# Pairing with a strand of dihydroneopterin aldolase

A phenylalanine on a loop of dihydroneopterin aldolase, here the enzyme from Asticcacaulis, offers a binder a broad, greasy ring. Beside it runs a strand whose backbone can pair with a strand from a partner, and charged side chains lie close by. The binder here is a 66-residue minibinder. Every structure and every change in binding described below is computed, not measured.

Target sequence: MLTGDYTAAVLETIEVHVRCGLHAFEYERPNRLWVSVWQYGRLKPGEFIDYDLMRNAVVAWESQDHVELLETLLDDVMATAFSNPLVLACRARILKPDIFPGTHGAGVEMARYRPGFAPKEFVA

Starting binder sequence: NSLLNKGGLDTIIIRNILDPDFPDPDHPLASLTIRNEGGKITTEFKKSSKGKKTEEEYLELFKKIN

The predicted pose of the binder on its target:
């Protein structure tokens, strides 16, 4: 996500079961999601990005009402990330391994810079 | 697409169709990448040799990823 010296706080592959999606079968039971989040910053000594705030936000999806679009969940990740002023860029990935039963899994990834940050350092 | 029109935010969205036996988003059967860079939107479709559907068939699957 960033070039030069940077720090990444990484949550890799959290499994959650979330009421989400627009297909009729998706309203019958939660989707199994695999979620990964990378939060990037340029940190001074003594600074850190605490990924527990993000982990708690993702786990909280299991208790919410049905959300139709993965983009809504990805927007929640971005809002959570940028609530910490140390985070300059965020990459998030959600997999639905069971979305096309017996045929295919699917994934969506979103990457975003903090509003107002210099985009020429953006490397997806 | 509401994510692509979020006030000029630099955003990359990648939609992946995965082998269910090996669901590795770094090696998808097909991917559709959408970039919004300063309001300029570009798209790119890629298909691996393992992907057995046509581009049109994969594009229809991408529409069903919610």
């Amino acid at each position: 996500m960033l070039t030069g010296d940077y720090t990444a706080a990484v949550l890799e592959t959290i499994e959650v079961h979330v009421r989400c999606g627009l297909h009729a079968f998706e309203y019958e039971r939660p989707n199994r999601l695999w979620v990964s989040v990378w939060q990037y910053g340029r940190l001074k000594p003594g600074e850190f990005i605490d990924y527990d705030l993000m982990r708690n936000a993702v786990v909280a999806w299991e208790s919410q009402d049905h959300v139709e679009l993965l983009e809504t969940l990805l927007d929640d990740v971005m809002a959570t990330a940028f609530s910490n002023p140390l985070v300059l860029a965020c990459r998030a990935r959600i997999l639905k391994p069971d979305i096309f039963p017996g045929t295919h899994g699917a994934g969506v990834e979103m990457a975003r810079y903090r509003p107002g940050f210099a985009p020429k350092e953006f490397v997806a | 697409n509401s994510l692509l029109n979020k006030g000029g935010l630099d955003t990359i969205i990648i939609r992946n169709i995965l082998d269910p036996d090996f669901p590795d988003p770094d090696h998808p059967l097909a991917s559709l990448t959408i970039r919004n860079e300063g309001g300029k939107i570009t798209t790119e479709f890629k298909k691996s040799s393992k992907g057995k559907k046509t581009e049109e068939e994969y594009l229809e699957l991408f529409k069903k990823i919610n």

The phenylalanine is the target's F100. In the starting model the binder's L61 and K64, on its helix, pack against it. The binder's first strand pairs its backbone with the target through D10, I12, I14 and N16, which face Y113, A111, E109 and G107. L18, just past the strand, adds a pairing with G105. Each round below mutates the reference, meaning the best design so far, and a design that ranks higher replaces it.

## The two ends of the binder

What happens when I65, near the binder's C-terminus, becomes leucine? In the starting design I65 packs on the target's A106, so I65L exchanges one greasy side chain for another of equal size but different shape. The mutant ranks lower, and the reference stays as it is. L65 still packs on A106, so the contacts don't account for the predicted loss. Side-chain shape may matter here.

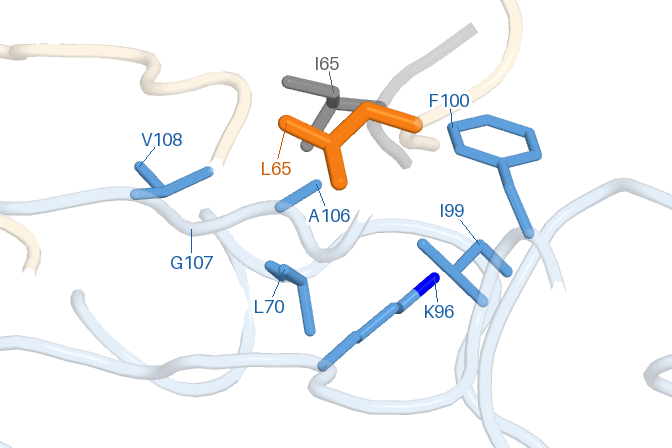
Close-up of I65L, with the old side chain in gray, the new one in orange and the target's L70, K96, I99, F100, A106, G107 and V108 in blue. In every panel, a dashed line is a polar contact in that particular model; only those that persist from model to model count as bonds in the text.

What does L3 contribute from the loop at the other end? It packs on the target's E71, and L3A trims it to a much smaller side chain. Predicted affinity is essentially unchanged, so L3 stays in the reference. A3 still touches E71, and its backbone gains a hydrogen bond to R112. The large side chain seems to add little at this spot.

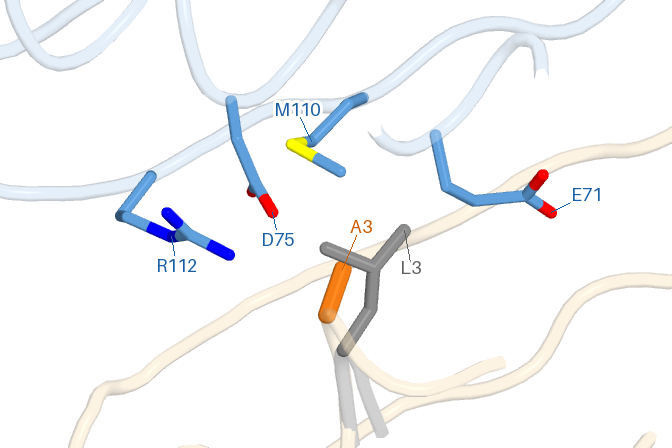
Close-up of L3A with the target's E71, D75, M110 and R112.

How does a charge fare at position 9, just before the strand? L9 packs on the target's P115, and L9K replaces this greasy residue with a long, positively charged one. The mutant is a better predicted binder and becomes the reference. The contacts hardly explain it: K9 loses P115 and makes only a marginal approach to R112, while the neighboring D10 now packs on Y113. Perhaps a charged side chain is simply more at ease where the target offers little to hold.

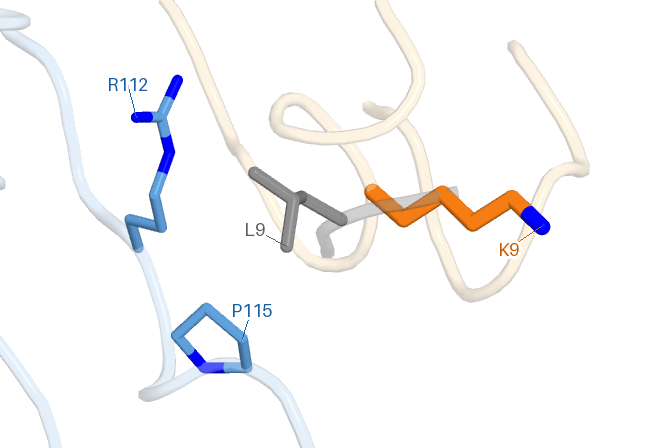
Close-up of L9K with the target's R112 and P115.

## The paired strand and the loop after it

Can I17, at the end of the binder's strand, be acidic? It packs on the target's H104, and I17D puts a short, negatively charged side chain in its place. Predicted affinity falls sharply, and I17 is kept. The model gives no reliable placement for D17, so there are no new contacts to read. The likely reason is that a charge is a poor substitute for a greasy side chain in this packed position.

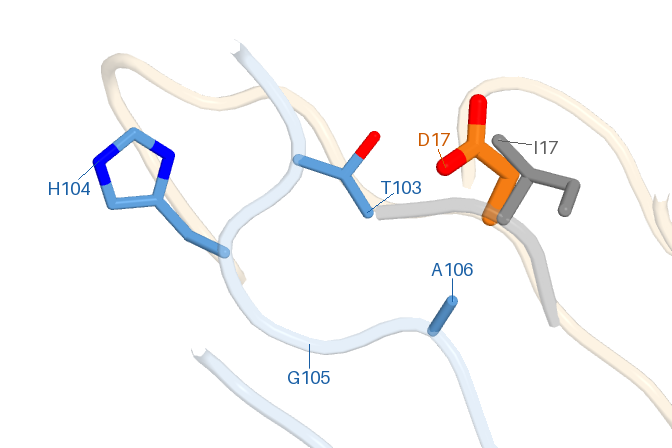
Close-up of I17D with the target's T103, H104, G105 and A106.

What if three positions change at once, as I14R/N16F/K64L? I14 pairs its backbone with E109 and packs on it, N16 contributes backbone pairing with G107, and K64 packs on H23 and F100 from the helix. The result is a large predicted gain, and all three mutations enter the reference. Both strand pairings survive. R14 adds a salt bridge with E109, despite sitting near the like charge of R93. F16 spreads over R93, L95, G107 and V108, and L64 keeps H23 and F100 while its backbone hydrogen-bonds to H23. Added greasy surface and a matched charge probably both help, but this round can't divide the credit.

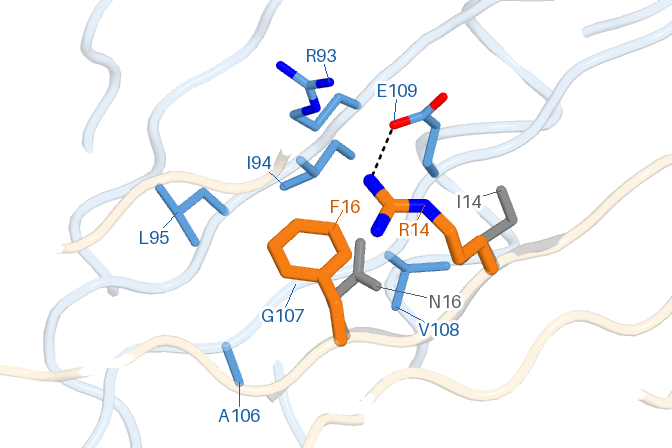
Close-up of N16F and I14R with the target's R93, I94, L95, A106, G107, V108 and E109.

Does the loop after the strand have room for a ring? L18 packs on L95 and G105, and its backbone bonds to both H104 and G105. L18F enlarges the side chain. The mutant ranks far lower, so L18 remains. F18 actually touches more of the target, adding P97 and A106, and it keeps the G105 pairing. However, the bond to H104 disappears and I65 lets go of G107. The larger ring probably disturbs its surroundings more than its extra contacts repay.

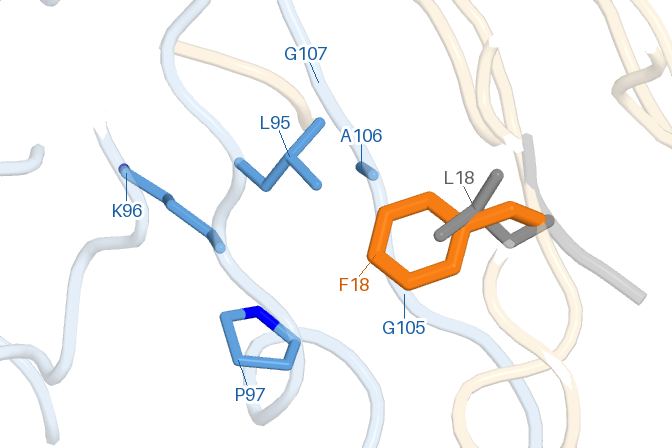
Close-up of L18F with the target's L95, K96, P97, G105, A106 and G107.

## The leading loop, the helix and the loop at R93

What happens at a position that doesn't steadily touch the target? L4, in the binder's leading loop, is one, and L4D swaps its greasy side chain for an acidic one. This is a better predicted binder, and D4 joins the reference. It makes no steady contact either. Elsewhere, D10 and E37 now pack on F122, while K9 loses P115. None of this clearly explains the gain, though an acidic side chain is generally better suited to water than leucine.

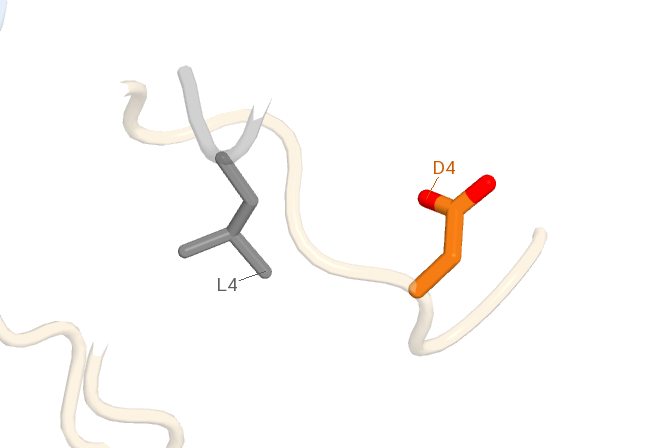
Close-up of L4D, with the old binder laid onto the new pose and no target residue close enough to be drawn.

Would isoleucine do the work of leucine at position 64 on the helix? L64 packs on H23 and F100, and its backbone bonds to H23. L64I preserves size and greasiness but moves the branch. Predicted affinity falls, and L64 is retained. I64 keeps the backbone bond and F100 but loses its packing on H23, while D10 and E37 come away from F122 and I12 from A124. The altered shape probably fills the space beside H23 less well.

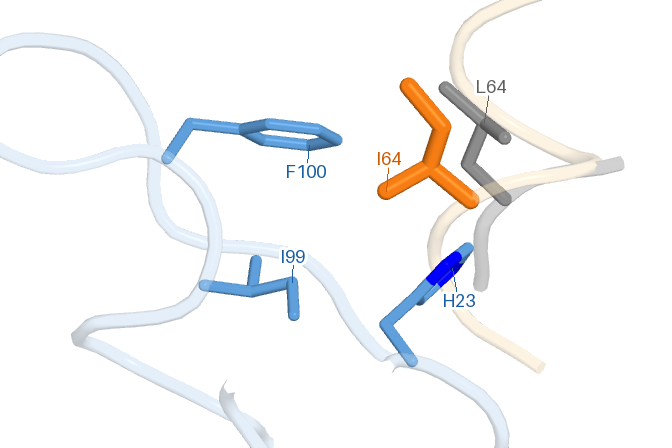
Close-up of L64I with the target's H23, I99 and F100.

How do K6H/P25M/D26E fare together? K6 has no steady target contact in the reference, P25 packs on R93, and D26 forms a salt bridge with the same arginine. The triple mutant is a poorer predicted binder, and none of its mutations is carried forward. H6 still finds no partner and M25 still packs on R93, but E26 loses the salt bridge despite keeping the negative charge. I17 also shifts from H104 to F100, T103 and A106. The missing salt bridge is a plausible cause, though the three mutations aren't separated.

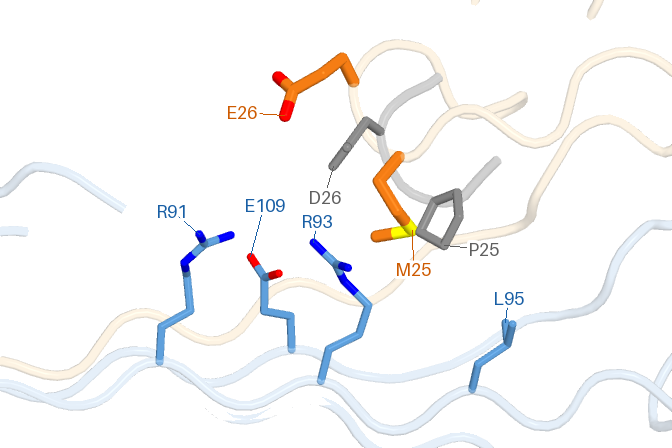
Close-up of P25M and D26E with the target's R91, R93, L95 and E109.

## The strand and the C-terminal tail

Is the charge of R14 needed, or will a large ring serve? R14 forms a salt bridge with E109, pairs with it through the backbone, and lies near R93. R14Y removes the positive charge. A large predicted loss follows, and R14 stays. Y14 keeps the backbone pairing and packs on E109, but it can't form the salt bridge. That loss probably outweighs any relief from the nearby like charge.

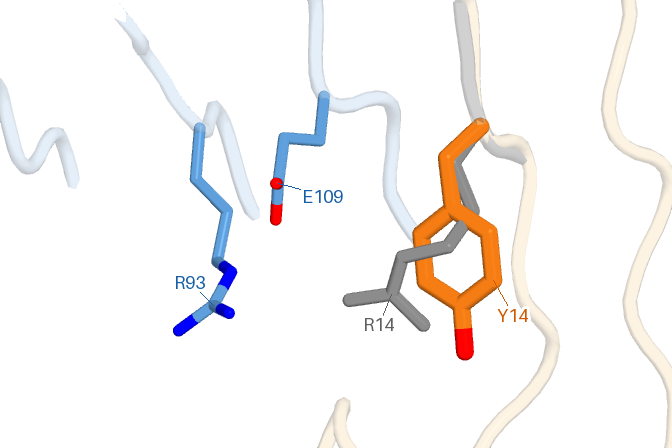
Close-up of R14Y with the target's R93 and E109.

How does a smaller, more polar side chain suit position 65? In the current reference I65 packs on F100, A106 and G107, and I65T cuts back its greasy surface. The mutant ranks far lower, leaving I65 in place. T65 holds on to A106 alone, and P20 loses its contact with H104. Reduced greasy contact is the likely reason. Since leucine also ranks lower here, greasiness alone doesn't seem to be enough.

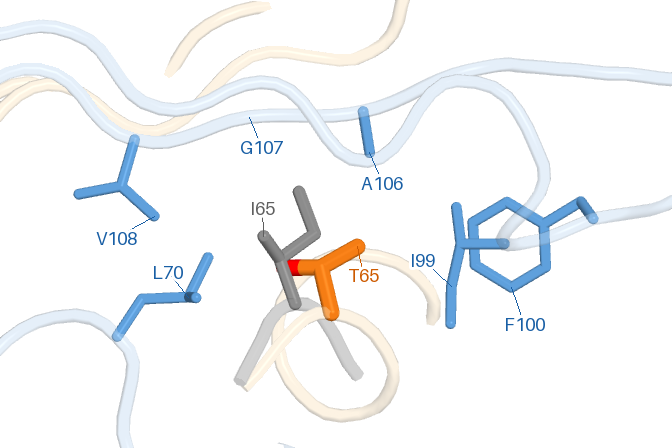
Close-up of I65T with the target's L70, I99, F100, A106, G107 and V108.

Does D10 need its negative charge? It pairs with Y113 through the backbone and packs on Y113 and F122. D10N removes the charge at nearly constant size. The two designs are predicted to bind about equally well, and D10 stays. N10 reproduces every one of those contacts, which suggests that the charge matters little in this pose.

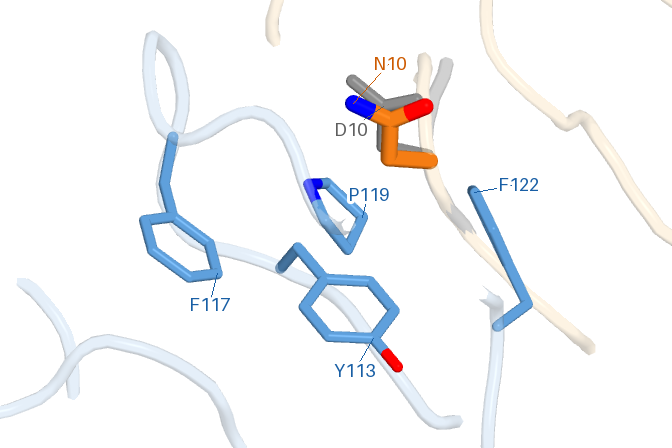
Close-up of D10N with the target's Y113, F117, P119 and F122.

## The faces of the strand

What do T11K/I13V/F16W do together? T11 packs on M110 and hydrogen-bonds to R112, I13 packs on M110, and F16 covers R93, L95, G107 and V108. The combination brings a large predicted loss, and the reference keeps all three original residues. K11 gains a salt bridge with E71, and V13 still reaches M110. W16, though larger, loses L95 and V108, and D10 loses its pairing with Y113. Tryptophan may be too bulky to settle as phenylalanine does, but the other two mutations could also be to blame.

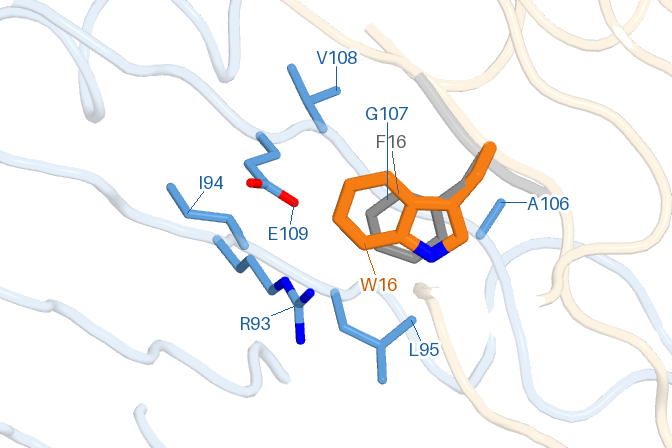
Close-up of F16W with the target's R93, I94, L95, A106, G107, V108 and E109.

And I13E/F16Y/L64R? These mutations put a negative charge where I13 packs on M110, a hydroxyl on the ring of F16, and a positive charge where L64 packs on H23 and F100. The design ranks lower and isn't adopted. The whole pose shifts. Y16 hydrogen-bonds to E71 but loses R93, L95 and the pairing with G107. R64 keeps F100 but not its packing on H23, and D10 trades its Y113 pairing for salt bridges with R112 and R114. Adding polar groups at three greasy positions is a plausible cause, but no single mutation can be blamed.

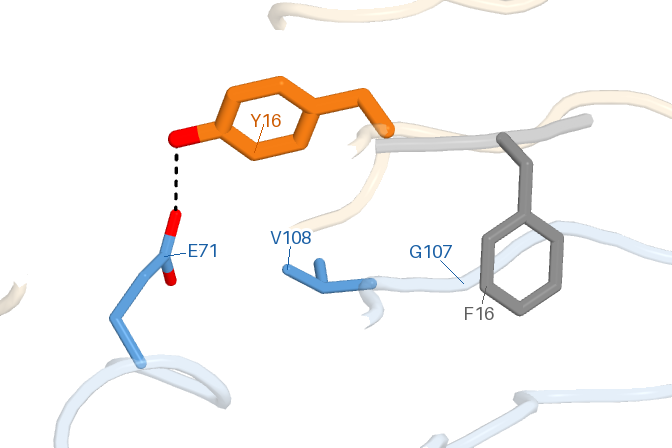
Close-up of F16Y, with the old binder laid onto the new pose and the target's E71, G107 and V108 drawn.

Can position 11 take a large ring by itself? T11 packs on M110 and hydrogen-bonds to R112, and T11Y makes it far bulkier. Predicted affinity drops steeply, and T11 remains. Y11 packs on R112 but loses both M110 and the hydrogen bond. D10 again loses its pairing with Y113, and I12 loses F122. The ring is probably too large to sit here without disturbing the strand.

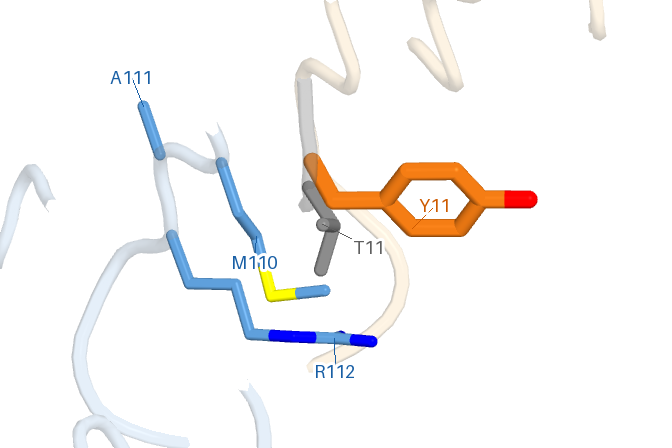
Close-up of T11Y with the target's M110, A111 and R112.

How about I13W/F16E/P25E, which place a large ring over M110 and acids at two positions that pack on R93? This triple mutant is a much poorer predicted binder, and the reference is unchanged. W13 reaches E71, V108 and M110. E16 gains a salt bridge with R93 but sits near the like charge of E109 and gives up the greasy contacts of F16. E25 finds no steady partner, and both I17 and P20 leave H104. One new salt bridge probably can't replace that lost packing, though the mutations aren't tested singly.

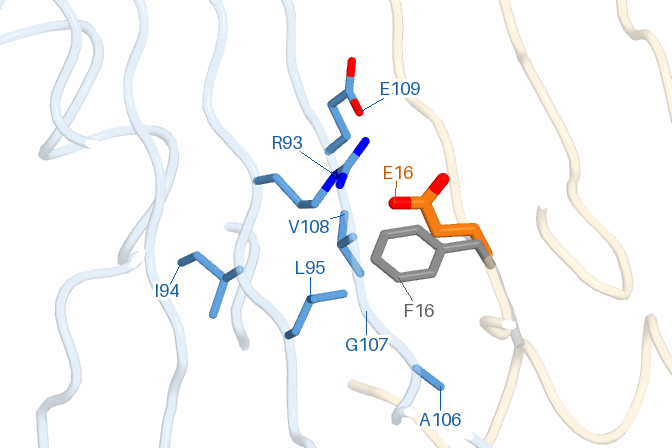
Close-up of F16E with the target's R93, I94, L95, A106, G107, V108 and E109.

## The complete interface

The best design is therefore the starting binder with L4D/L9K/I14R/N16F/K64L. It is predicted to bind far better than the start.

Final binder sequence: NSLDNKGGKDTIIRRFILDPDFPDPDHPLASLTIRNEGGKITTEFKKSSKGKKTEEEYLELFKLIN

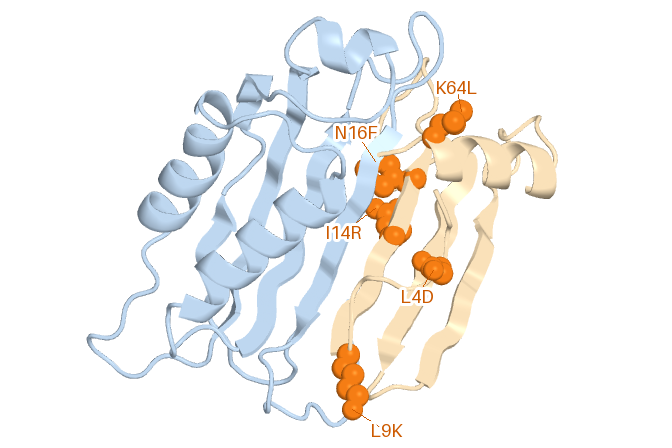
The whole final complex, with the target in pale blue, the binder in pale orange and the side chains that differ from the start as orange spheres.

## What this target wants from a binder

The predictions favor a binder strand that pairs along G107 to Y113, with side chains matched to each neighbor. Position 14 wants a positive charge for E109; tyrosine is much poorer there. Position 16 appears to want phenylalanine over R93, L95 and V108. Tryptophan, tyrosine and glutamate all appear in lower-ranked designs, but always alongside other mutations. Position 11 favors compact threonine over tyrosine, and position 13 probably favors isoleucine, though its alternatives were never isolated.

Beyond the strand's pairing, greasy side chains of the right shape matter. Position 17 favors isoleucine over aspartate near H104, and position 18 favors leucine over phenylalanine. Leucine at 64 suits H23 and F100 better than isoleucine, while at 65 isoleucine outranks both leucine and threonine. Keeping D26 for its salt bridge with R93 looks prudent, though that evidence comes from a combined change.

Where contact is sparse, at positions 4 and 9, charged residues are favored over leucine. Positions 3 and 10 tolerate the substitutions tried. The main things to avoid are an acid at position 17, oversized rings at 11 and 18, and the assumption that a new contact or salt bridge must improve predicted binding.